Target, an EthD domain-containing protein from Corynespora cassiicola Philippines: MGYTIFAIQTRKSELTPNQFMDYYDNVHIPILKECVGDAFPKKHSRYFVSRQPAEEGKEDKHVPVVFYCKPEEITYDVIAIMEFEDFEAFLRFHEAYDKNPRKAEMDADQASFVDFSKLKAVATEDPHVTER

Starting nanobody (VHH), numbered sequentially along the chain: EVQLVESGGGLVQAGGSLRLSCAASGSIFSDSLVGWYRQAPGKQRVVVASIFPNGSTKYSNSVKGRFTISRDNAKNTVYLQMNSLKPEDTAVYYCWLLHGMGNFYWGQGTQVTVSS

Predicted complex (target, then binder):
């Protein structure tokens, strides 16, 4: 039995979607992994919302690609999925983060690219999977 | 910052009972996941019981049916009722509190010793 957390995150307003993805993958994840070591989740997956520049050359406005909702209903930029071996591993991750001598560095790193006022995190049930 | 203060530990005979309490400072208790670890000498800490903001609970298999976790949000306090105690329950018991990402707190612990 695993323990899975969905973190629903919004980019800082000054970043483009590409800058957000690049920073997350190439700066944030390496820092987090280095700092928490073996407490890092078994798997950390990032599902970035596809966004395109608005029409008319508005390079700082990016509209989500949606199928069944109004674009303004999608206010987040990523669903980050952390999979832990179990609930104890999930708690060890939070302990490793909060007791880390580099906690201030990790906090500043996260604050540079994520808007924490909009962060949502939730645990899920075990995945229910149907294969073809 | 949250401060957690455990109480209620001590020495008890096998088969006996103890009730642990943990008082939390501040205003975030009612929205937090809270629980208890224990650590026996030379062993890793293990989760004993946890209680979610909505009142749902999780127990380790070794204590299920014997231990009951509860919370009183008005008093910012989590409790662990430990019944049918066994020598293998001997450990330092720590309360802990998790409030969102990166906000994990735990106390100094309280010793529980179960004599045969």
């Amino acid at each position: 039995m695993g323990y899975t957390i969905f973190a629903i995150q919004t980019r800082k307003s000054e970043l483009t979607p590409n800058q957000f993805m690049d920073y997350y993958d190439n700066v944030h994840i390496p820092i987090l992994k280095e700092c928490v070591g073996d407490a890092f989740p078994k798997k950390h997956s990032r599902y970035f919302v596809s966004r395109q520049p608005a029409e008319e050359g508005k390079e700082d406005k990016h509209v989500p690609v949606v199928f069944y909702c109004k674009p303004e209903e999608i206010t987040y930029d990523v669903i980050a999925i952390m999979e832990f071996e179990d609930f104890e591993a999930f708690l060890r991750f939070h302990e490793a983060y909060d007791k880390n001598p580099r906690k201030a560095e990790m906090d500043a790193d996260q604050a540079s690219f994520v808007d924490f006022s909009k962060l949502k995190a939730v645990a899920t049930e075990d995945p229910h999977v149907t294969e073809r | 910052e949250v401060q957690l203060v455990e109480s209620g530990g001590g020495l008890v005979q096998a088969g006996g009972s103890l009730r642990l309490s943990c008082a939390a400072s501040g205003s975030i208790f009612s929205d937090s996941l809270v629980g208890w670890y224990r650590q026996a000498p030379g062993k890793q800490r293990v989760v004993v019981a946890s209680i979610f903001p909505n009142g749902s609970t999780k127990y380790s298999n070794s204590v299920k049916g014997r231990f009951t976790i509860s919370r009183d949000n008005a008093k910012n306090t989590v409790y662990l009722q430990m019944n049918s105690l066994k020598p293998e329950d001997t450990a330092v018991y720590y309360c802990w509190l998790l409030h969102g990402m990166g906000n994990f707190y735990w106390g100094q612990g309280t010793q529980v010793t179960v004599s045969s």

All structures and binding outcomes below were predicted by computation, and none was measured.

## Mutant 1: Met101→Ile

Met101→Ile, in CDR3, was predicted to be strongly favorable for binding. The methionine had only grazed the target's His94, whereas the isoleucine packed against the target's Tyr97. Elsewhere, binder Asn103 gained a hydrogen bond to target Lys103, and binder Trp106 lost its contact with target Glu95. Isoleucine is branched and less flexible than methionine, so it may have offered a better-defined nonpolar surface to the aromatic ring and steadied the loop. This mutant became the current lead.

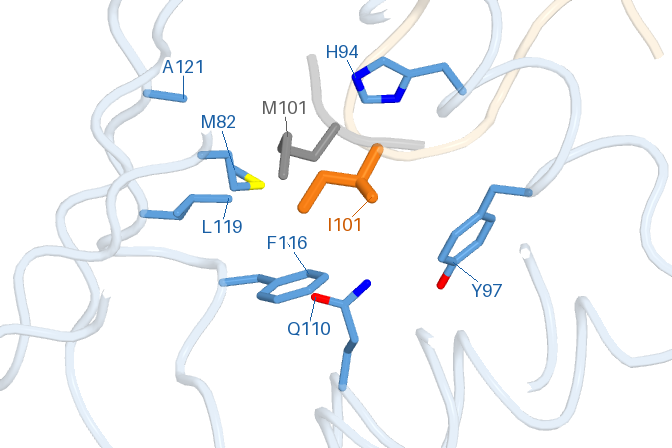
Met101→Ile near target His94, Tyr97 and Leu119, with the old side chain in gray, the new one in orange and target residues in blue. In every panel, a dashed line is a polar contact in that particular model; the text counts only contacts that most of the models share.

## Mutant 2: Ile101→Thr

The binder with Ile101→Thr was predicted to underperform the current lead by a wide margin. No reliable bound pose emerged, so the threonine's contacts could not be read. Threonine keeps the branching of isoleucine but is shorter and carries a hydroxyl. The packing against target Tyr97 therefore seemed to need nonpolar bulk as well as a branch. Ile101 stayed.

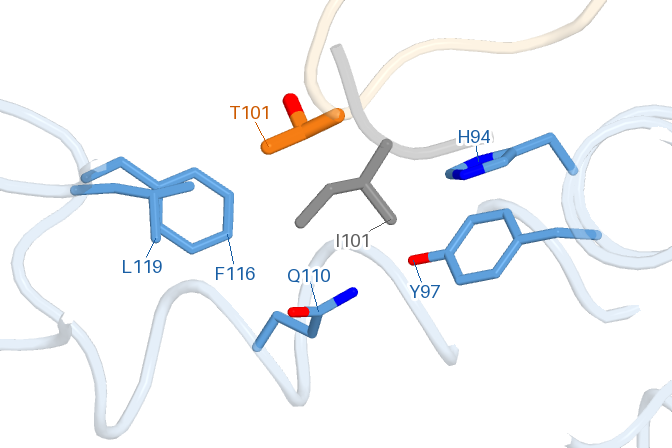
Ile101→Thr laid onto the earlier design's pose, near target His94, Tyr97 and Leu119.

## Mutant 3: Phe104→Met

Phe104→Met, in CDR3, weakened predicted binding. Like the phenylalanine, the methionine lay against target Glu95 and Asp98 and made a backbone hydrogen bond to Asp98, and it also reached His94. In the framework, binder Val47 picked up target Leu91 and binder Trp106 regained target Glu95.

Against these gains, binder Asn103 lost its hydrogen bond to target Lys103, and binder Arg45 came close to the target's Lys99, another positive charge. The rigid ring may have held the loop in a better arrangement, which the added packing could not make up for. Phe104 was retained.

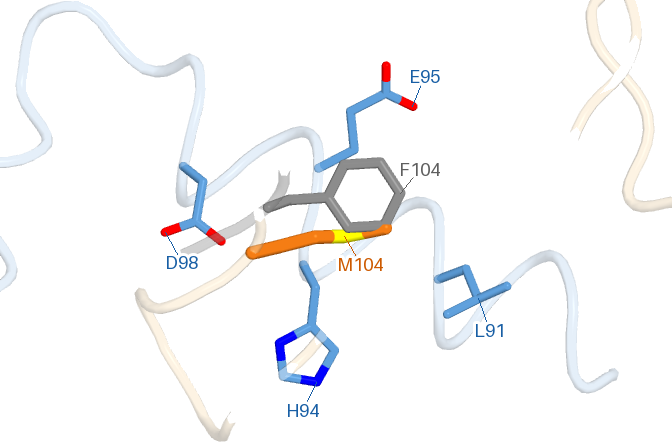
Phe104→Met beside target Leu91, His94, Glu95 and Asp98.

## Mutant 4: Leu98→Trp

Leu98→Trp, in CDR3, was likely to be very detrimental to binding relative to the current lead. The leucine had packed against Phe90 and His94, one helical turn apart on the target, and the mutant could not be placed with confidence. The space beside those two rings probably suited a compact aliphatic group better than a large, flat aromatic one. The replacement was dropped.

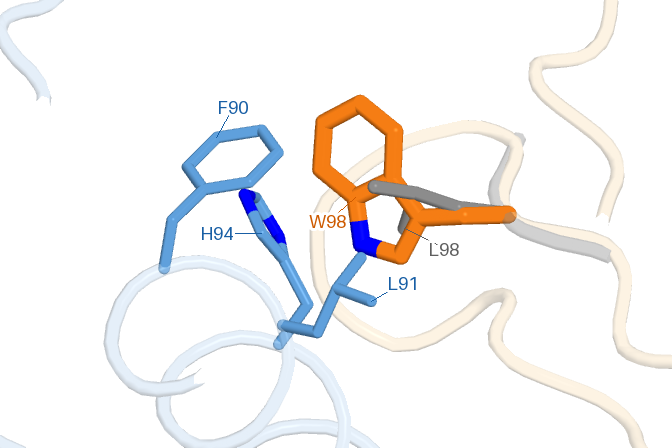
Leu98→Trp laid onto the earlier design's pose, next to target Phe90, Leu91 and His94.

## Mutant 5: Phe52→Tyr + Lys58→Arg

Phe52→Tyr + Lys58→Arg, both in CDR2, was computed to be favorable for binding. Phe52 had only brushed the target's Tyr3 and Phe87, while the tyrosine formed a hydrogen bond to Tyr3, which lies on a strand. Arg58 kept the lysine's packing on Phe87 and extended it to Tyr3. Binder Tyr37 also came to rest on target Leu91, and binder Ile101 on target His94.

The added hydroxyl supplied a polar partner, and arginine's flat, charged end is well suited to lying against aromatic rings. Either could account for the gain, since neither was tried alone. Both were carried forward in the new lead.

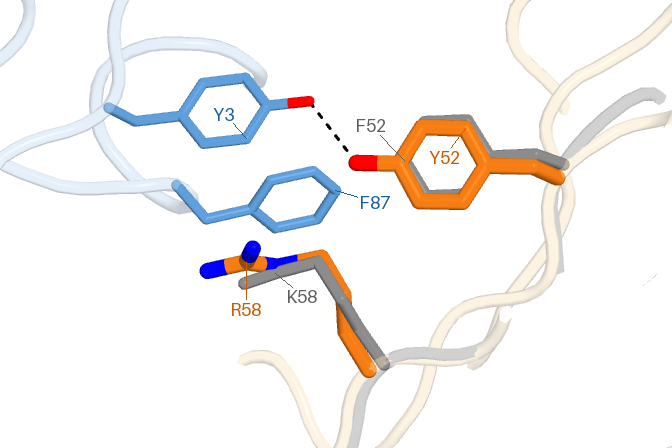
Phe52→Tyr + Lys58→Arg beside target Tyr3 and Phe87.

## Mutant 6: Ser50→Asp + Gly100→Asp

The binder with Ser50→Asp + Gly100→Asp was expected to fall far short of the current lead, and it had no dependable pose. Ser50, in CDR2, had sat against the target's Phe87, while Gly100, in CDR3, had made only glancing contact with the target's His94. A carboxylate pressed against a phenyl ring would lose water without gaining a partner, and replacing a glycine could also have strained CDR3. The two effects could not be separated, and neither replacement was kept.

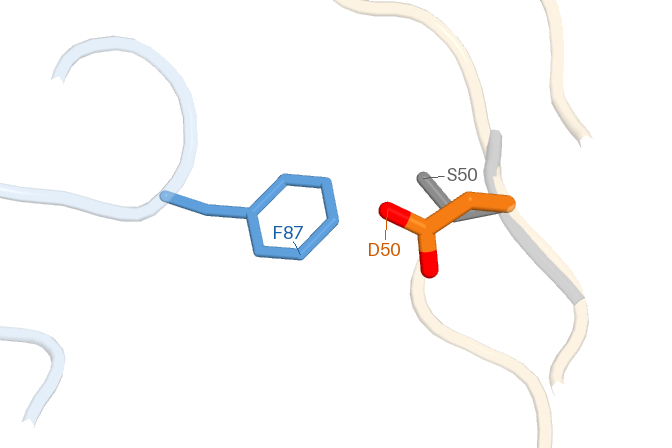
Ser50→Asp laid onto the earlier design's pose, facing target Phe87.

## Mutant 7: Gly102→Pro

Gly102→Pro, in CDR3, sharply weakened predicted binding. The glycine's backbone had formed hydrogen bonds with target His94 and Lys103, but the proline mutant gave no trustworthy complex. Such close backbone contact may have depended on glycine's small size and freedom to bend. Proline offers neither, and it also lacks a backbone NH. The lead was unchanged.

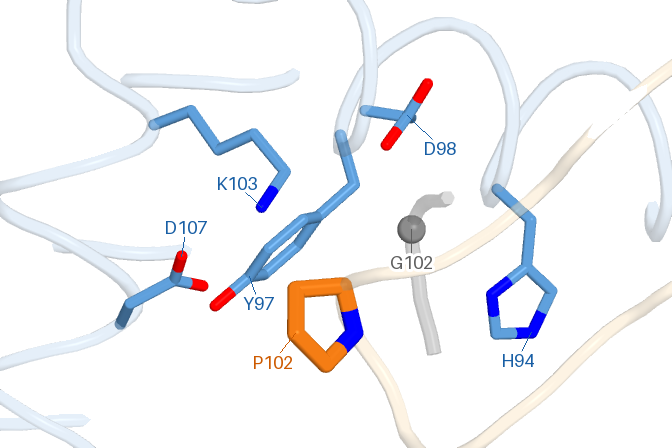
Gly102→Pro among target His94, Tyr97, Asp98 and Lys103.

## Mutant 8: Gly102→Phe

Gly102→Phe was likely to be highly detrimental to binding compared with the current lead. Again no convincing pose formed. Phenylalanine retains the backbone NH, so the loss of that group could not explain both results at this position. More plausibly, the ring crowded the approach to target His94 and Lys103 or disfavored the loop's shape. Gly102 remained.

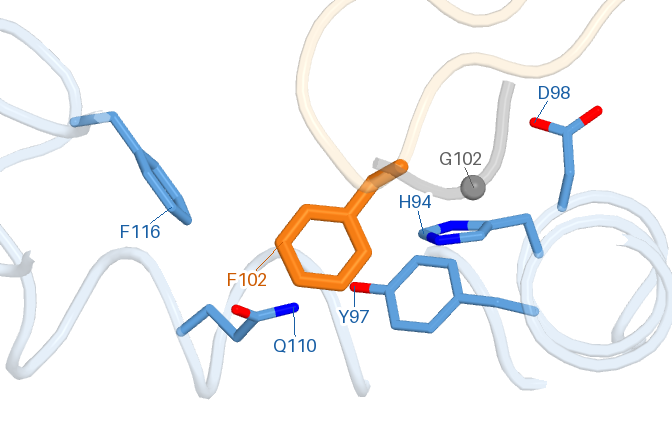
Gly102→Phe near target His94, Tyr97, Asp98 and Phe116.

## Mutant 9: Asn103→His

Asn103→His, in CDR3, was predicted to be unfavorable for binding. The asparagine had been hydrogen-bonded to the target's Lys103, whereas the histidine made only slight contact with the target's Asp98. The neighboring binder Gly102 lost its backbone hydrogen bond to target His94, and binder Arg45 again approached the like-charged target Lys99.

Binder Ile101 gained packing on target Phe93, and binder Phe104 on target His94. As with Phe104→Met, extra packing did not appear to repay the loss of well-placed polar contacts. The lead kept Asn103.

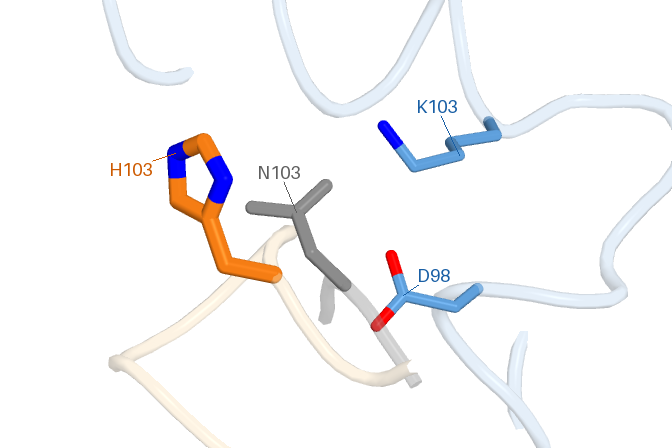
Asn103→His near target Asp98 and Lys103.

## Mutant 10: Leu98→Phe + Ile101→Gly

The binder with Leu98→Phe + Ile101→Gly was computed to do much worse than the current lead, with no well-defined bound pose. Both original side chains had packed on target His94, and Leu98 on target Phe90 as well. The pair put an aromatic ring where tryptophan had fared badly and removed the side chain where threonine had fared badly. Either replacement might have been enough, and both were discarded.

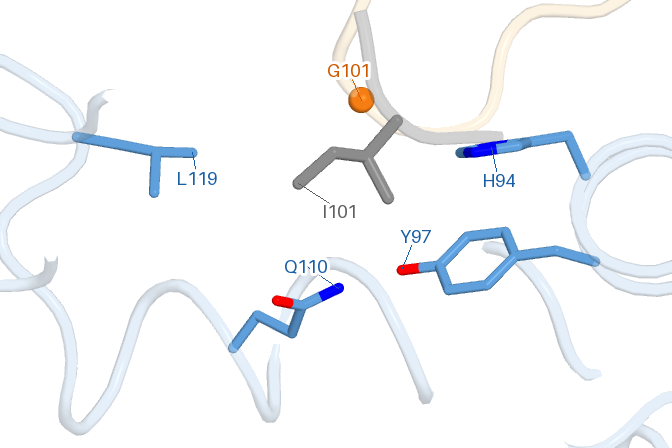
Ile101→Gly laid onto the earlier design's pose, near target His94, Tyr97 and Leu119.

## Mutant 11: Gly102→Asp

Gly102→Asp greatly weakened modelled binding, and the complex could not be reliably predicted. An aspartate might in principle pair with the target's Lys103, but the target's acidic Asp98 was also close by. Since uncharged replacements had done poorly too, the simpler inference was that the hydrogen-bonded backbone tolerated side chains badly. The glycine was kept.

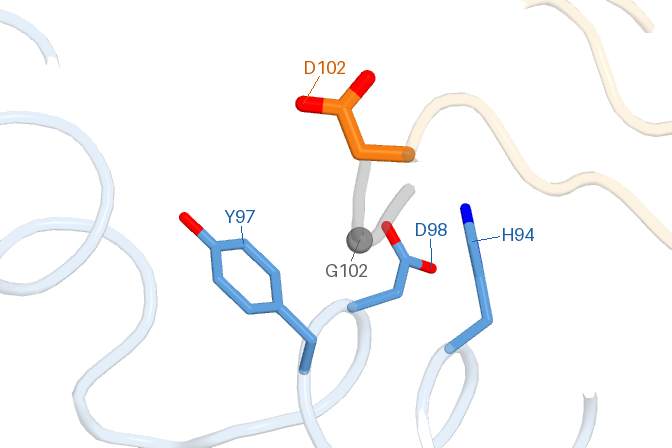
Gly102→Asp beside target His94, Tyr97 and Asp98.

## Mutant 12: Trp96→Tyr + Phe104→Arg

Trp96→Tyr + Phe104→Arg, both in CDR3, was likely to be severely detrimental to binding relative to the current lead. Trp96 had covered the target's Phe87 and Leu91, and Phe104 had lain along the target's Glu95 and Asp98. Although an arginine might seem to complement those two acids, no credible pose resulted. Tyrosine's smaller surface, the loss of the phenylalanine ring, or both could have been responsible. The pair was not carried forward.

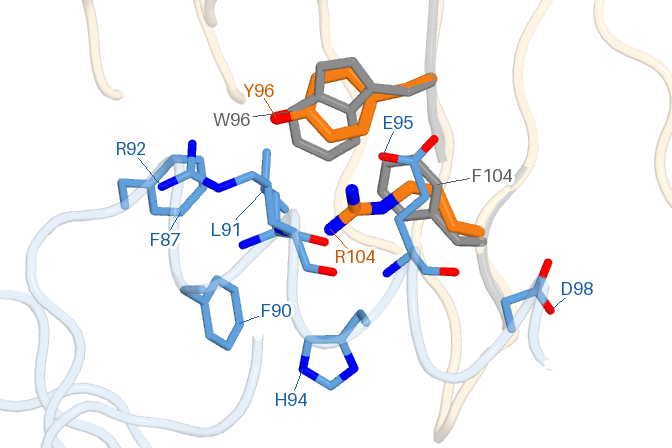
Trp96→Tyr + Phe104→Arg laid onto the earlier design's pose, along target Phe87, Leu91, Glu95 and Asp98.

## Mutant 13: Gly102→Leu

Gly102→Leu was predicted to be very unfavorable for binding, and its pose was likewise uncertain. An aliphatic side chain had now given the same result as proline, an aromatic ring and an acid. This supported the inference that glycine's size or flexibility allowed the backbone to reach target His94 and Lys103. The lead stood.

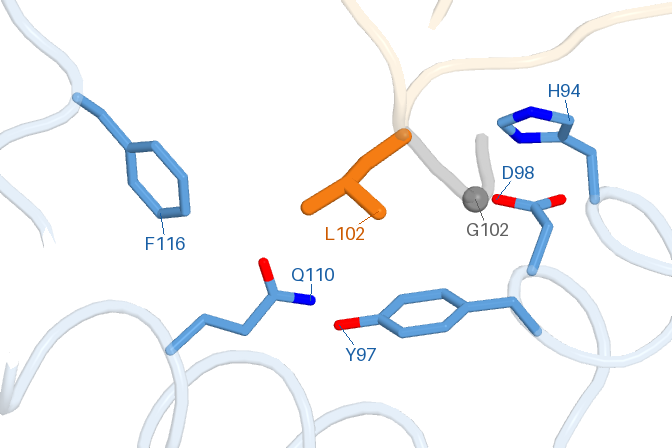
Gly102→Leu near target His94, Tyr97, Asp98 and Phe116.

## Mutant 14: Arg58→Phe

The binder with Arg58→Phe was expected to trail the current lead by a long way. Arg58 had packed against target Tyr3 and Phe87, but the mutant did not settle into a reliable pose. Aromatic neighbors were apparently not enough to make a ring suitable here. Lysine and arginine, both compatible with the modelled complex, share a long flexible chain and a positive charge, and either feature may have mattered. Arg58 was retained.

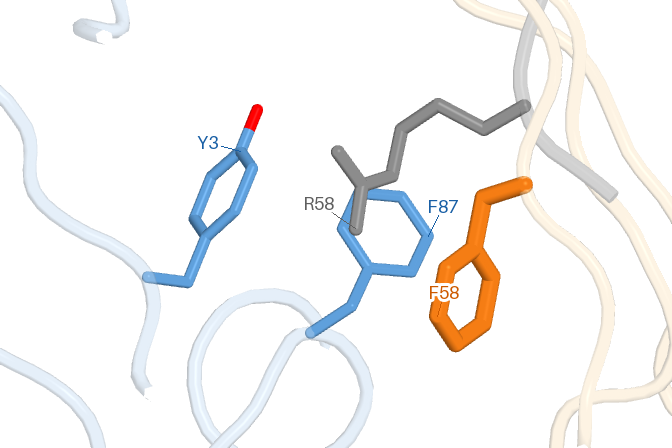
Arg58→Phe laid onto the earlier design's pose, beside target Tyr3 and Phe87.

## Mutant 15: Ser50→Ala

Ser50→Ala improved predicted binding. Both side chains packed against target Phe87, so the contacts alone did not explain the gain. Removing a hydroxyl from beside the nonpolar ring may have made the position cheaper to bury. That reading also fitted the poor result of the pair containing Ser50→Asp. This mutant became the current lead.

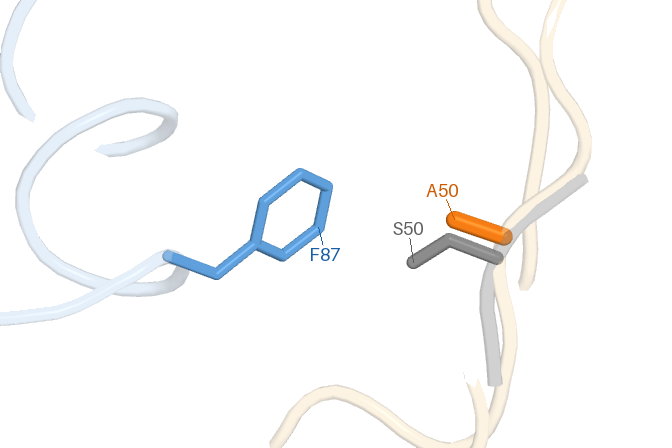
Ser50→Ala against target Phe87.

## Mutant 16: Gly55→Asp

Gly55→Asp, in CDR2, was likely to be about neutral for binding relative to the current lead. Neither residue made a lasting contact with the target, so the new charge probably faced solvent. The replacement was not adopted.

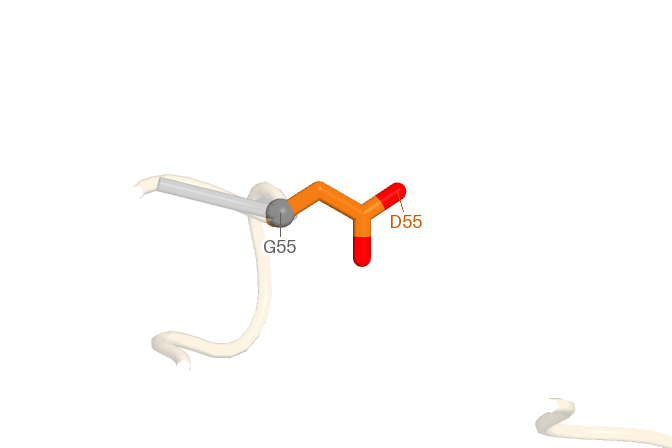
Gly55→Asp, with no target residue close enough to be drawn.

## The resulting design

The best design overall was mutant 15, which carried Ser50→Ala + Phe52→Tyr + Lys58→Arg + Met101→Ile. It had a confidently modelled interface and was predicted to bind far better than the starting nanobody.

Its sequence: EVQLVESGGGLVQAGGSLRLSCAASGSIFSDSLVGWYRQAPGKQRVVVAAIYPNGSTRYSNSVKGRFTISRDNAKNTVYLQMNSLKPEDTAVYYCWLLHGIGNFYWGQGTQVTVSS

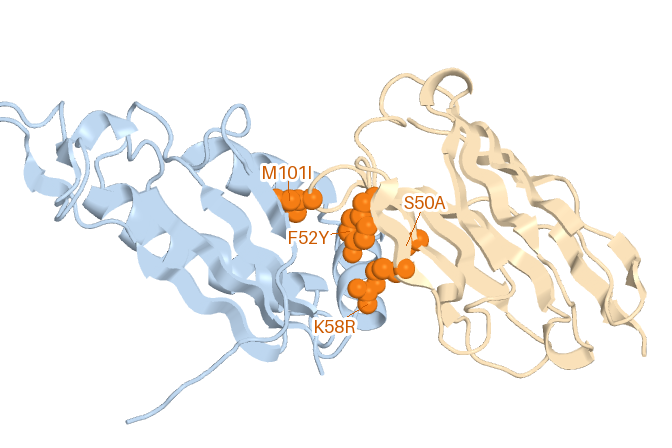
The whole final complex, with the target in pale blue, the binder in pale orange and the side chains that differ from the start as orange spheres.

## What the predictions favor

The predictions favor nonpolar cover for the target's helical Phe87, Phe90 and Leu91, supplied by binder Leu33, Tyr37, Val47, Ala50, Trp96 and Leu98. A small nonpolar side chain is preferred at position 50 and a compact aliphatic one at 98. Nearby, binder Tyr52 and Arg58 engage target Tyr3, though their benefit was seen only together. The framework adds a salt bridge from Arg45 to target Glu95 and a backbone hydrogen bond from Val47 to target Glu88.

At the tip of CDR3, the favored pattern is a branched hydrophobic residue at 101, against target His94, Tyr97 and Leu119, followed by glycine at 102 for backbone hydrogen bonds. Asparagine at 103 pairs with target Lys103, and phenylalanine at 104 lies along target Glu95 and Asp98.

The models argue against replacing Gly102, making position 101 smaller and more polar, placing a bulky ring at 58 or 98, and trading the loop's hydrogen bonds for extra packing. Aspartate at 50 or 100, tyrosine at 96 and arginine at 104 are also suspect, although each was tried only as part of a pair.